# Editing a minibinder against a bacterial GlcG-related protein

The target is a bacterial GlcG-related protein annotated for adenosylcobalamin biosynthesis.

Target sequence: MTRRTFITILVLTASYSPVSAQTLQNFVFLNAELSVQMALKAVHDCQEKGYNVSAAVMNREGRLTAFARNPMASPMTSEIAQGKAYASSMTMVASGNLDLIESPALGYPEGIVPTQGGLPFSAGGRFLGGIGVSGAPSEIDEECAQAAIDAVADDLEFAE

Starting binder: MREEIRKWFEAFLRKVYKGDEEKVKIYMEALDKILDKLEKGEISLEEVRDMPDEEFQEYLEKDEDGELLVSPMTAHGVRNLMGLLVYHAYKKAQ

Predicted complex (target, then binder):
Amino acid sequence: MTRRTFITILVLTASYSPVSAQTLQNFVFLNAELSVQMALKAVHDCQEKGYNVSAAVMNREGRLTAFARNPMASPMTSEIAQGKAYASSMTMVASGNLDLIESPALGYPEGIVPTQGGLPFSAGGRFLGGIGVSGAPSEIDEECAQAAIDAVADDLEFAE
Amino acid sequence: MREEIRKWFEAFLRKVYKGDEEKVKIYMEALDKILDKLEKGEISLEEVRDMPDEEFQEYLEKDEDGELLVSPMTAHGVRNLMGLLVYHAYKKAQ
Repeated sequence: MTRRTFITILVLTASYSPVSAQTLQNFVFLNAELSVQMALKAVHDCQEKGYNVSAAVMNREGRLTAFARNPMASPMTSEIAQGKAYASSMTMVASGNLDLIESPALGYPEGIVPTQGGLPFSAGGRFLGGIGVSGAPSEIDEECAQAAIDAVADDLEFAE
Repeated sequence: MREEIRKWFEAFLRKVYKGDEEKVKIYMEALDKILDKLEKGEISLEEVRDMPDEEFQEYLEKDEDGELLVSPMTAHGVRNLMGLLVYHAYKKAQ
């Protein structure tokens, strides 16, 4: 009578995965300085085109980070520029692309101005926010918004 | 009100994704799952409005490697609009 007990030795090996990436995902938030540069560039670009505008810059959360107004721009341009920036910051599309989305029963969520002049902007595939311009014909408003985006494009590329 | 939300959201998606029925379907299915949970009381209206990107992405179809079939950049904007729209619709219905 011999009982043979097989003892299975379980060897626990600690697997060390070297985590070389101390890479926090840096959300590149548009800082106040670049936001102000964008707003001013939009106002100046439209002024060179013969128009007095307001420009608003909002971050990816729809929060205002810069605002500039040509002092000759109509007071109503301030709210409209912000509404266009909000539309683009919250939807990631040009505010002019929202003008065909109508539901008479629902309308638009509060704060959205669904007319041309707002643009989303990104860097390195990361969404950064929206810019809105008001005070010129809508197509020109959008051109000034694009000029503002283009003006900071190099800074956004190297801010990594 | 669910049908009104769905009509609005689908019209928006078709504007963004012209001719890409697959991406429209992905987001419409995510909306339906979220609305199901809202109607069952499993999430609140405020939780839908303020849904984090990572949570919203769990409602989106992924490939066999676990990667999203839609751009995360676009998904962020769709999530923002979804939250605003649903919140707006429920508040307006009161």

Every structure and binding effect described here is predicted by computation, and none is measured in a laboratory.

## Helix 5 and its surroundings

Trial 1 changes binder threonine 74 to glutamate and glycine 77 to isoleucine, and predicted affinity decreases. Both original residues sit in helix 5 and only graze target Met92, with Gly77 also brushing Met90. The variant has no reliable placement on the target. Crowding or the added charge could be responsible, but the edits cannot be separated.

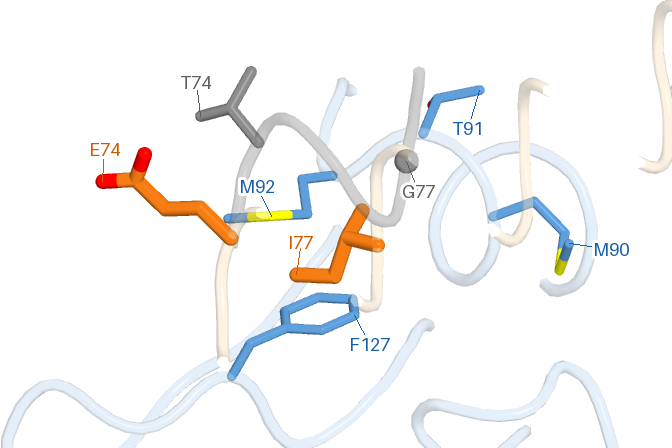
Glycine 77 to isoleucine and threonine 74 to glutamate near target Met90, Thr91 and Met92, with old side chains gray, new ones orange and target residues blue. In every panel, a dashed line is a polar contact in that particular model; the description keeps to bonds found in a majority of the models.

Trial 2 changes asparagine 80 to glutamine and lysine 92 to glutamine. The modelled interaction gets weaker. In the working design, still the starting binder, Asn80 rests against target Met90, and Lys92 hydrogen-bonds to the backbone of target Ala105 and Leu106. The variant's position is uncertain, and either edit could be the cause.

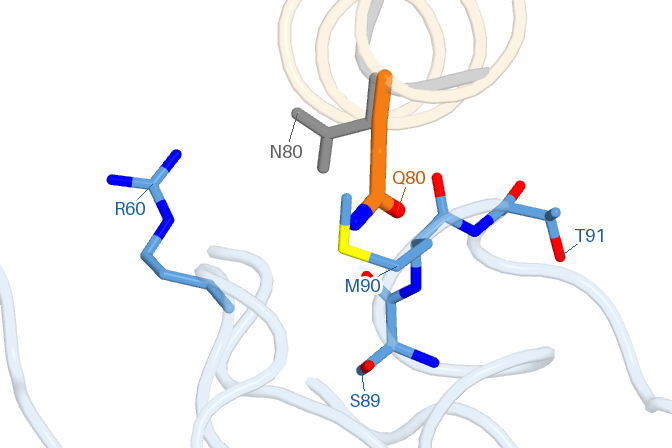
Asparagine 80 to glutamine, laid onto the earlier pose, near target Arg60 and Met90.

With histidine 76 to leucine, trial 3 is predicted to bind worse. His76 lies against Arg60 in a target loop, whereas the leucine variant finds no convincing fit. A flat, polar ring may suit this neighbor better than a branched hydrocarbon does.

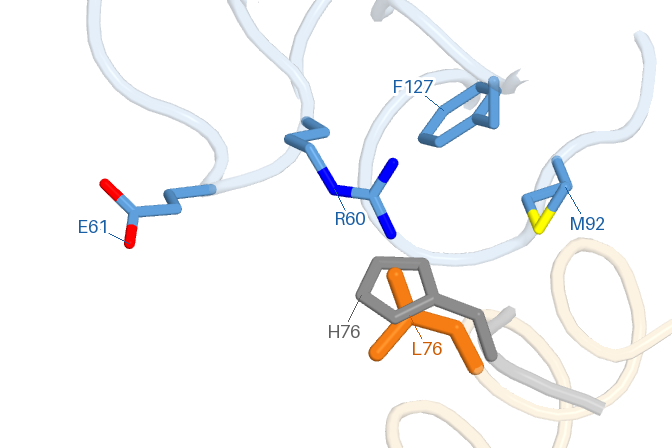
Histidine 76 to leucine beside target Arg60, Glu61 and Phe127.

Trial 4 pairs glutamate 4 to asparagine, in helix 1, with lysine 92 to glutamate, and predicted affinity decreases. Glu4 only skims target Ala105 and Leu106, whose backbone bonds to Lys92. No dependable complex emerges. Glutamate cannot donate hydrogen bonds as lysine does, which is a plausible cause, although this trial does not isolate it.

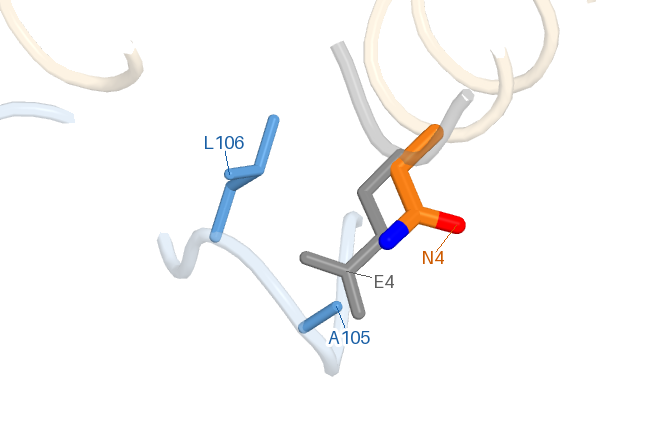
Glutamate 4 to asparagine near target Ala105 and Leu106.

Glycine 77 to tyrosine, in trial 5, makes the modelled interaction weaker. Glycine makes only faint contact with target Met90 and Met92, and the tyrosine variant cannot be placed with confidence. Together with trial 1, this suggests that the helix passes too close to the target here to admit a bulky side chain.

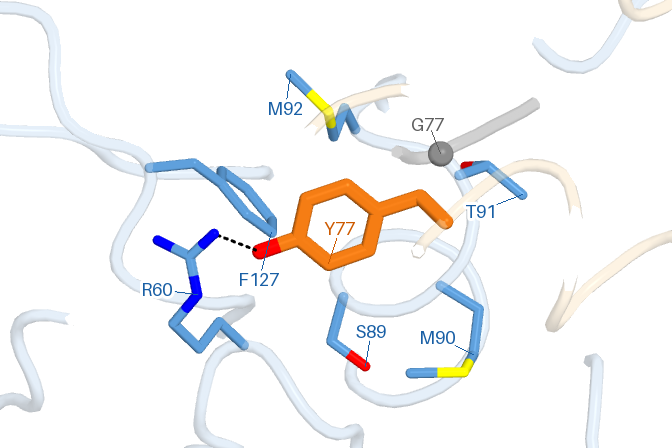
Glycine 77 to tyrosine near target Met90, Thr91 and Met92.

Trial 6 combines histidine 76 to valine with leucine 85 to phenylalanine and is predicted to bind worse. It removes the ring that lies on target Arg60 and enlarges a residue that lightly touches target Leu106 and Pro109. The resulting arrangement is unreliable. Losing histidine may be enough, as in trial 3, so the effect of Phe85 remains unknown.

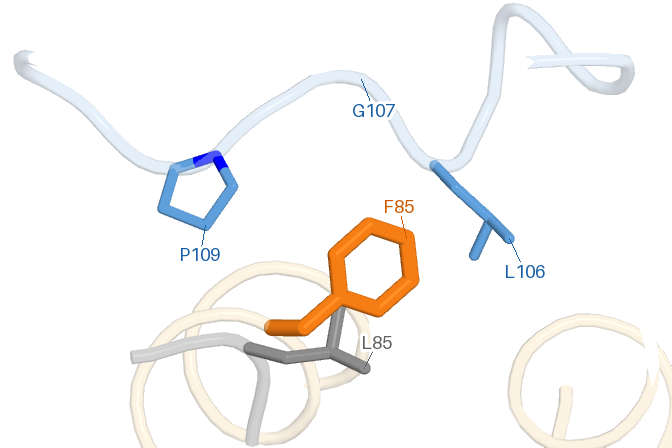
Leucine 85 to phenylalanine near target Leu106, Gly107 and Pro109.

## The target loop around Leu106

In trial 7, alanine 89 to tyrosine decreases predicted affinity. The methyl group of Ala89, in helix 5, sits against target Leu106. The tyrosine variant has no well-defined binding position, perhaps because a ring needs far more room than this contact offers.

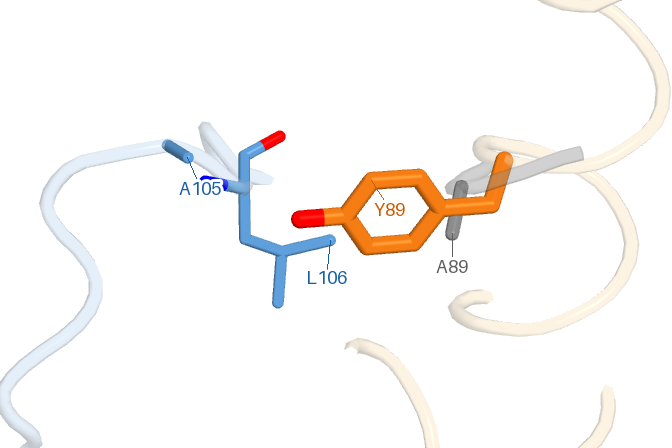
Alanine 89 to tyrosine beside target Ala105 and Leu106.

Trial 8 changes lysine 92 to isoleucine, and predicted affinity is about the same. The hydrogen bonds to the backbone of target Ala105 and Leu106 give way to nonpolar contact with Leu106, which binder Met1 now also touches. The new packing may offset the lost bonds, so a positive charge seems dispensable here. The working design keeps lysine.

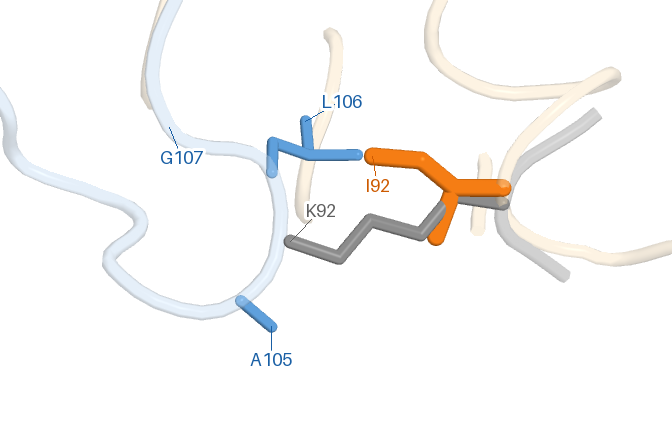
Lysine 92 to isoleucine beside target Ala105, Leu106 and Gly107.

Trial 9 changes tryptophan 8 to phenylalanine and valine 78 to methionine. The modelled interaction gets much stronger. Trp8, in helix 1, lies against target Ile101, Ser103, Leu106 and Pro109 and hydrogen-bonds to the Gly107 backbone. The smaller Phe8 cannot make that bond and meets Leu100, Pro104 and Tyr108 instead. Met78, in helix 5, just reaches target Thr91, where valine has no steady contact.

Elsewhere, binder Phe12 trades target Thr91 for Val93, binder Lys15 gains hydrogen bonds to the backbone of target Gly96 and Asp99, and binder Leu84 loses target Tyr86. Helix 1 may be seated more comfortably, but neither edit can be credited alone. Both enter the working design.

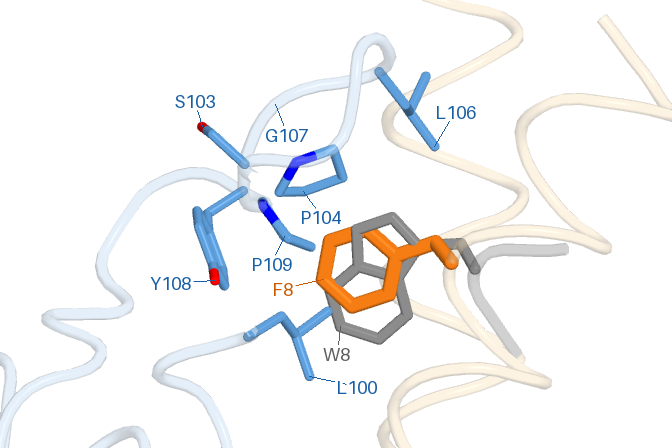
Tryptophan 8 to phenylalanine among target Leu100, Pro104, Leu106 and Tyr108.

## Helix 5 along Met90 and Leu106

With asparagine 80 to tyrosine, trial 10 is predicted to bind far worse. In the working design, Asn80 touches Met90, in a target helix, and hydrogen-bonds to its backbone. The variant yields no trustworthy complex. A short amide can bond at close range, where a long, rigid ring probably does not fit.

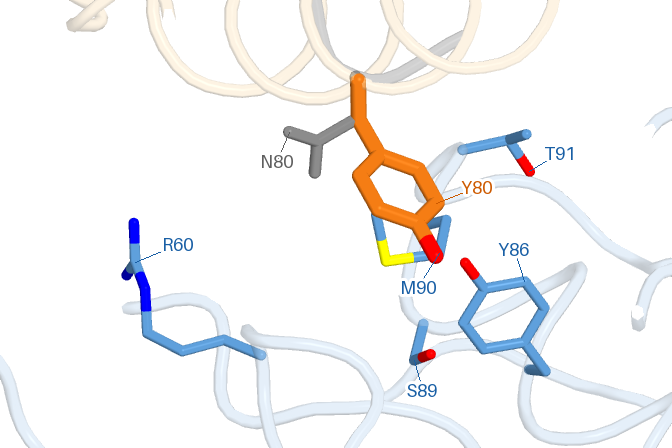
Asparagine 80 to tyrosine, laid onto the earlier pose, near target Arg60, Tyr86 and Met90.

Trial 11 changes lysine 92 to aspartate, and predicted affinity decreases sharply. Lys92 hydrogen-bonds to the backbone of target Leu106, while the aspartate variant has no settled position. A carboxylate offers neither lysine's hydrogen-bond donor nor isoleucine's nonpolar surface, and it may repel the loop's carbonyl oxygens. That reading also fits the glutamate in trial 4.

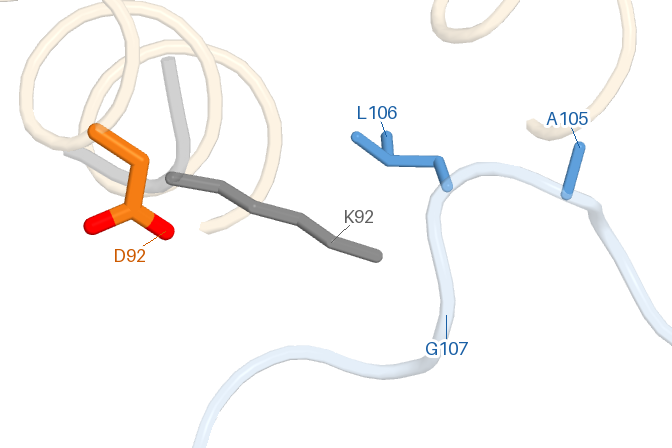
Lysine 92 to aspartate, laid onto the earlier pose, near target Ala105, Leu106 and Gly107.

Leucine 81 to phenylalanine, in trial 12, increases predicted affinity. Leu81 rests on target Thr91. Phe81 keeps that contact and extends to target Pro109 and Ile112, while its backbone hydrogen-bonds to that of target Met90. The larger ring seems to fill nonpolar space that leucine leaves open.

Nearby contacts shift too. Binder Phe8, Phe12 and Lys15 pick up target Leu106, Thr91 and Leu100, respectively. Lys15 loses its bond to target Gly96, and binder Val16 and His76 leave target Val93 and Met92. Phe81 joins the working design.

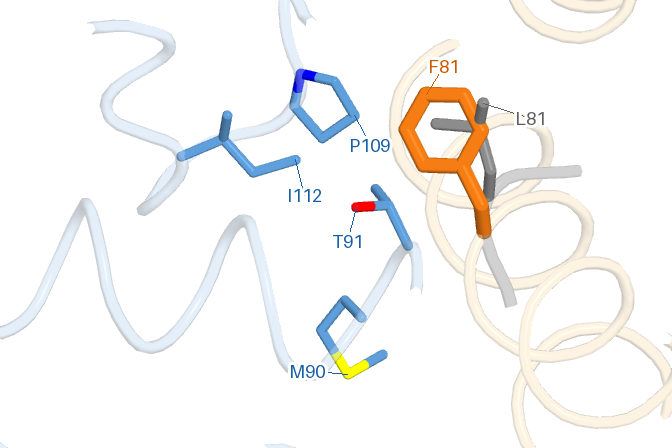
Leucine 81 to phenylalanine among target Met90, Thr91, Pro109 and Ile112.

## Around target Arg60 and Phe127

Trial 13 changes histidine 76 to glutamine, and the modelled interaction gets much weaker. His76 now hydrogen-bonds to the backbone of target Arg60 and lies against both Arg60 and Phe127. Glutamine can also form hydrogen bonds, yet this variant cannot be positioned reliably. Taken with the leucine and valine variants, this suggests that the site needs histidine's shape and polarity together.

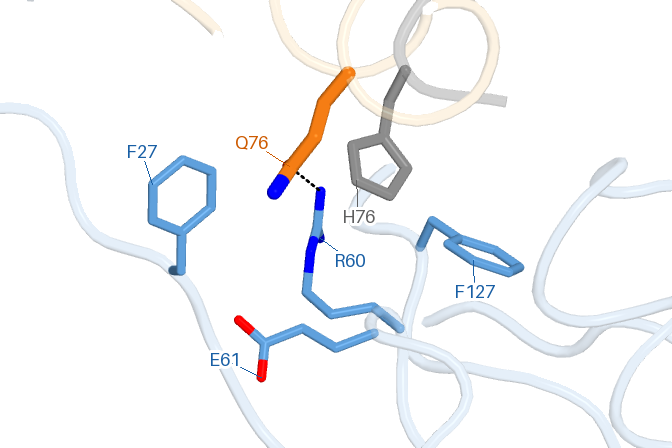
Histidine 76 to glutamine near target Phe27, Arg60 and Phe127.

In trial 14, asparagine 80 to tryptophan brings a large decrease in predicted affinity. Asn80 still touches target Met90, with its hydrogen bond now going to the backbone of target Arg60. The variant's binding position is unresolved. Every replacement tried here is larger than asparagine, so limited room is a likely explanation.

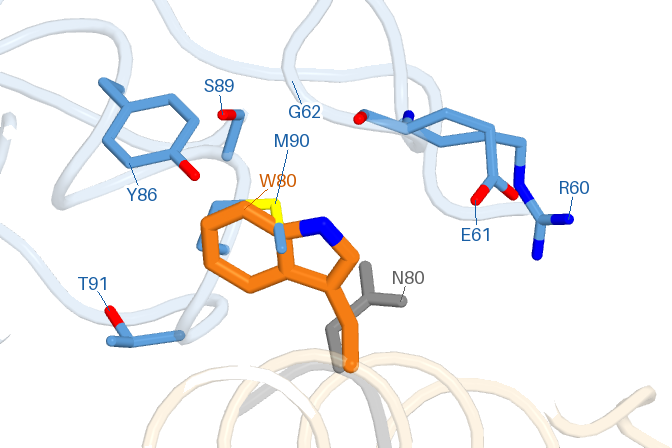
Asparagine 80 to tryptophan, laid onto the earlier pose, near target Arg60, Tyr86 and Met90.

With methionine 73 to glutamate, trial 15 is predicted to bind better. Met73, in helix 5, lies against target Met92, Gly125, Arg126 and Phe127. Glu73 stays against Arg126, forms salt bridges with Arg60 and Arg126, and hydrogen-bonds to the Phe127 backbone on a target strand. Pairing these positive charges apparently outweighs the lost nonpolar contacts. It also seems to cover losses in helix 1, where Phe8 leaves target Leu100 and Lys15 no longer bonds to target Asp99. The edit is carried forward.

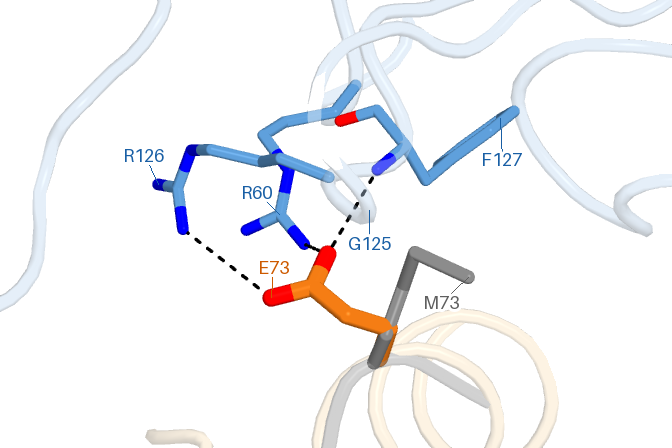
Methionine 73 to glutamate, with the old binder laid onto the new pose, near target Arg60, Arg126 and Phe127.

## The interface as a whole

The best design carries tryptophan 8 to phenylalanine, methionine 73 to glutamate, valine 78 to methionine and leucine 81 to phenylalanine. It is predicted to bind far better than the starting binder, and its interface is modelled with confidence.

Final binder: MREEIRKFFEAFLRKVYKGDEEKVKIYMEALDKILDKLEKGEISLEEVRDMPDEEFQEYLEKDEDGELLVSPETAHGMRNFMGLLVYHAYKKAQ

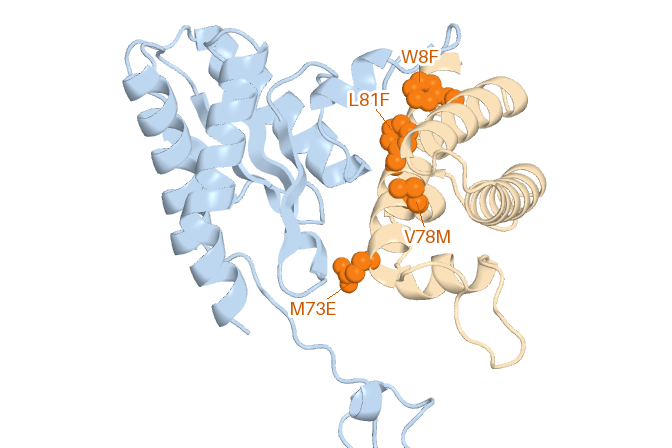
The whole final complex, with the target pale blue, the binder pale orange and side chains that differ from the start as orange spheres.

The predictions favor a nonpolar core with polar contacts at its edges. In binder helix 5, an aromatic residue at 81 covers target Thr91, Pro109 and Ile112, alongside Leu84. In helix 1, Phe8 meets target Leu106 and Tyr108, Phe12 covers Val93, Leu98 and Ile101, and Lys15 bonds to the Asn97 backbone. Phe8 is tested only together with Met78, and positions 12, 15, 84 and 88 are never varied.

Around target Arg60, the predictions favor an acidic side chain at binder position 73, histidine at 76 and a compact amide at 80. At the Leu106 loop, binder His88 supplies hydrogen bonds to the backbone, and position 92 accepts either lysine or nonpolar isoleucine. They disfavor bulky side chains at 77, 80 and 89, replacement of His76, and a negative charge at 92.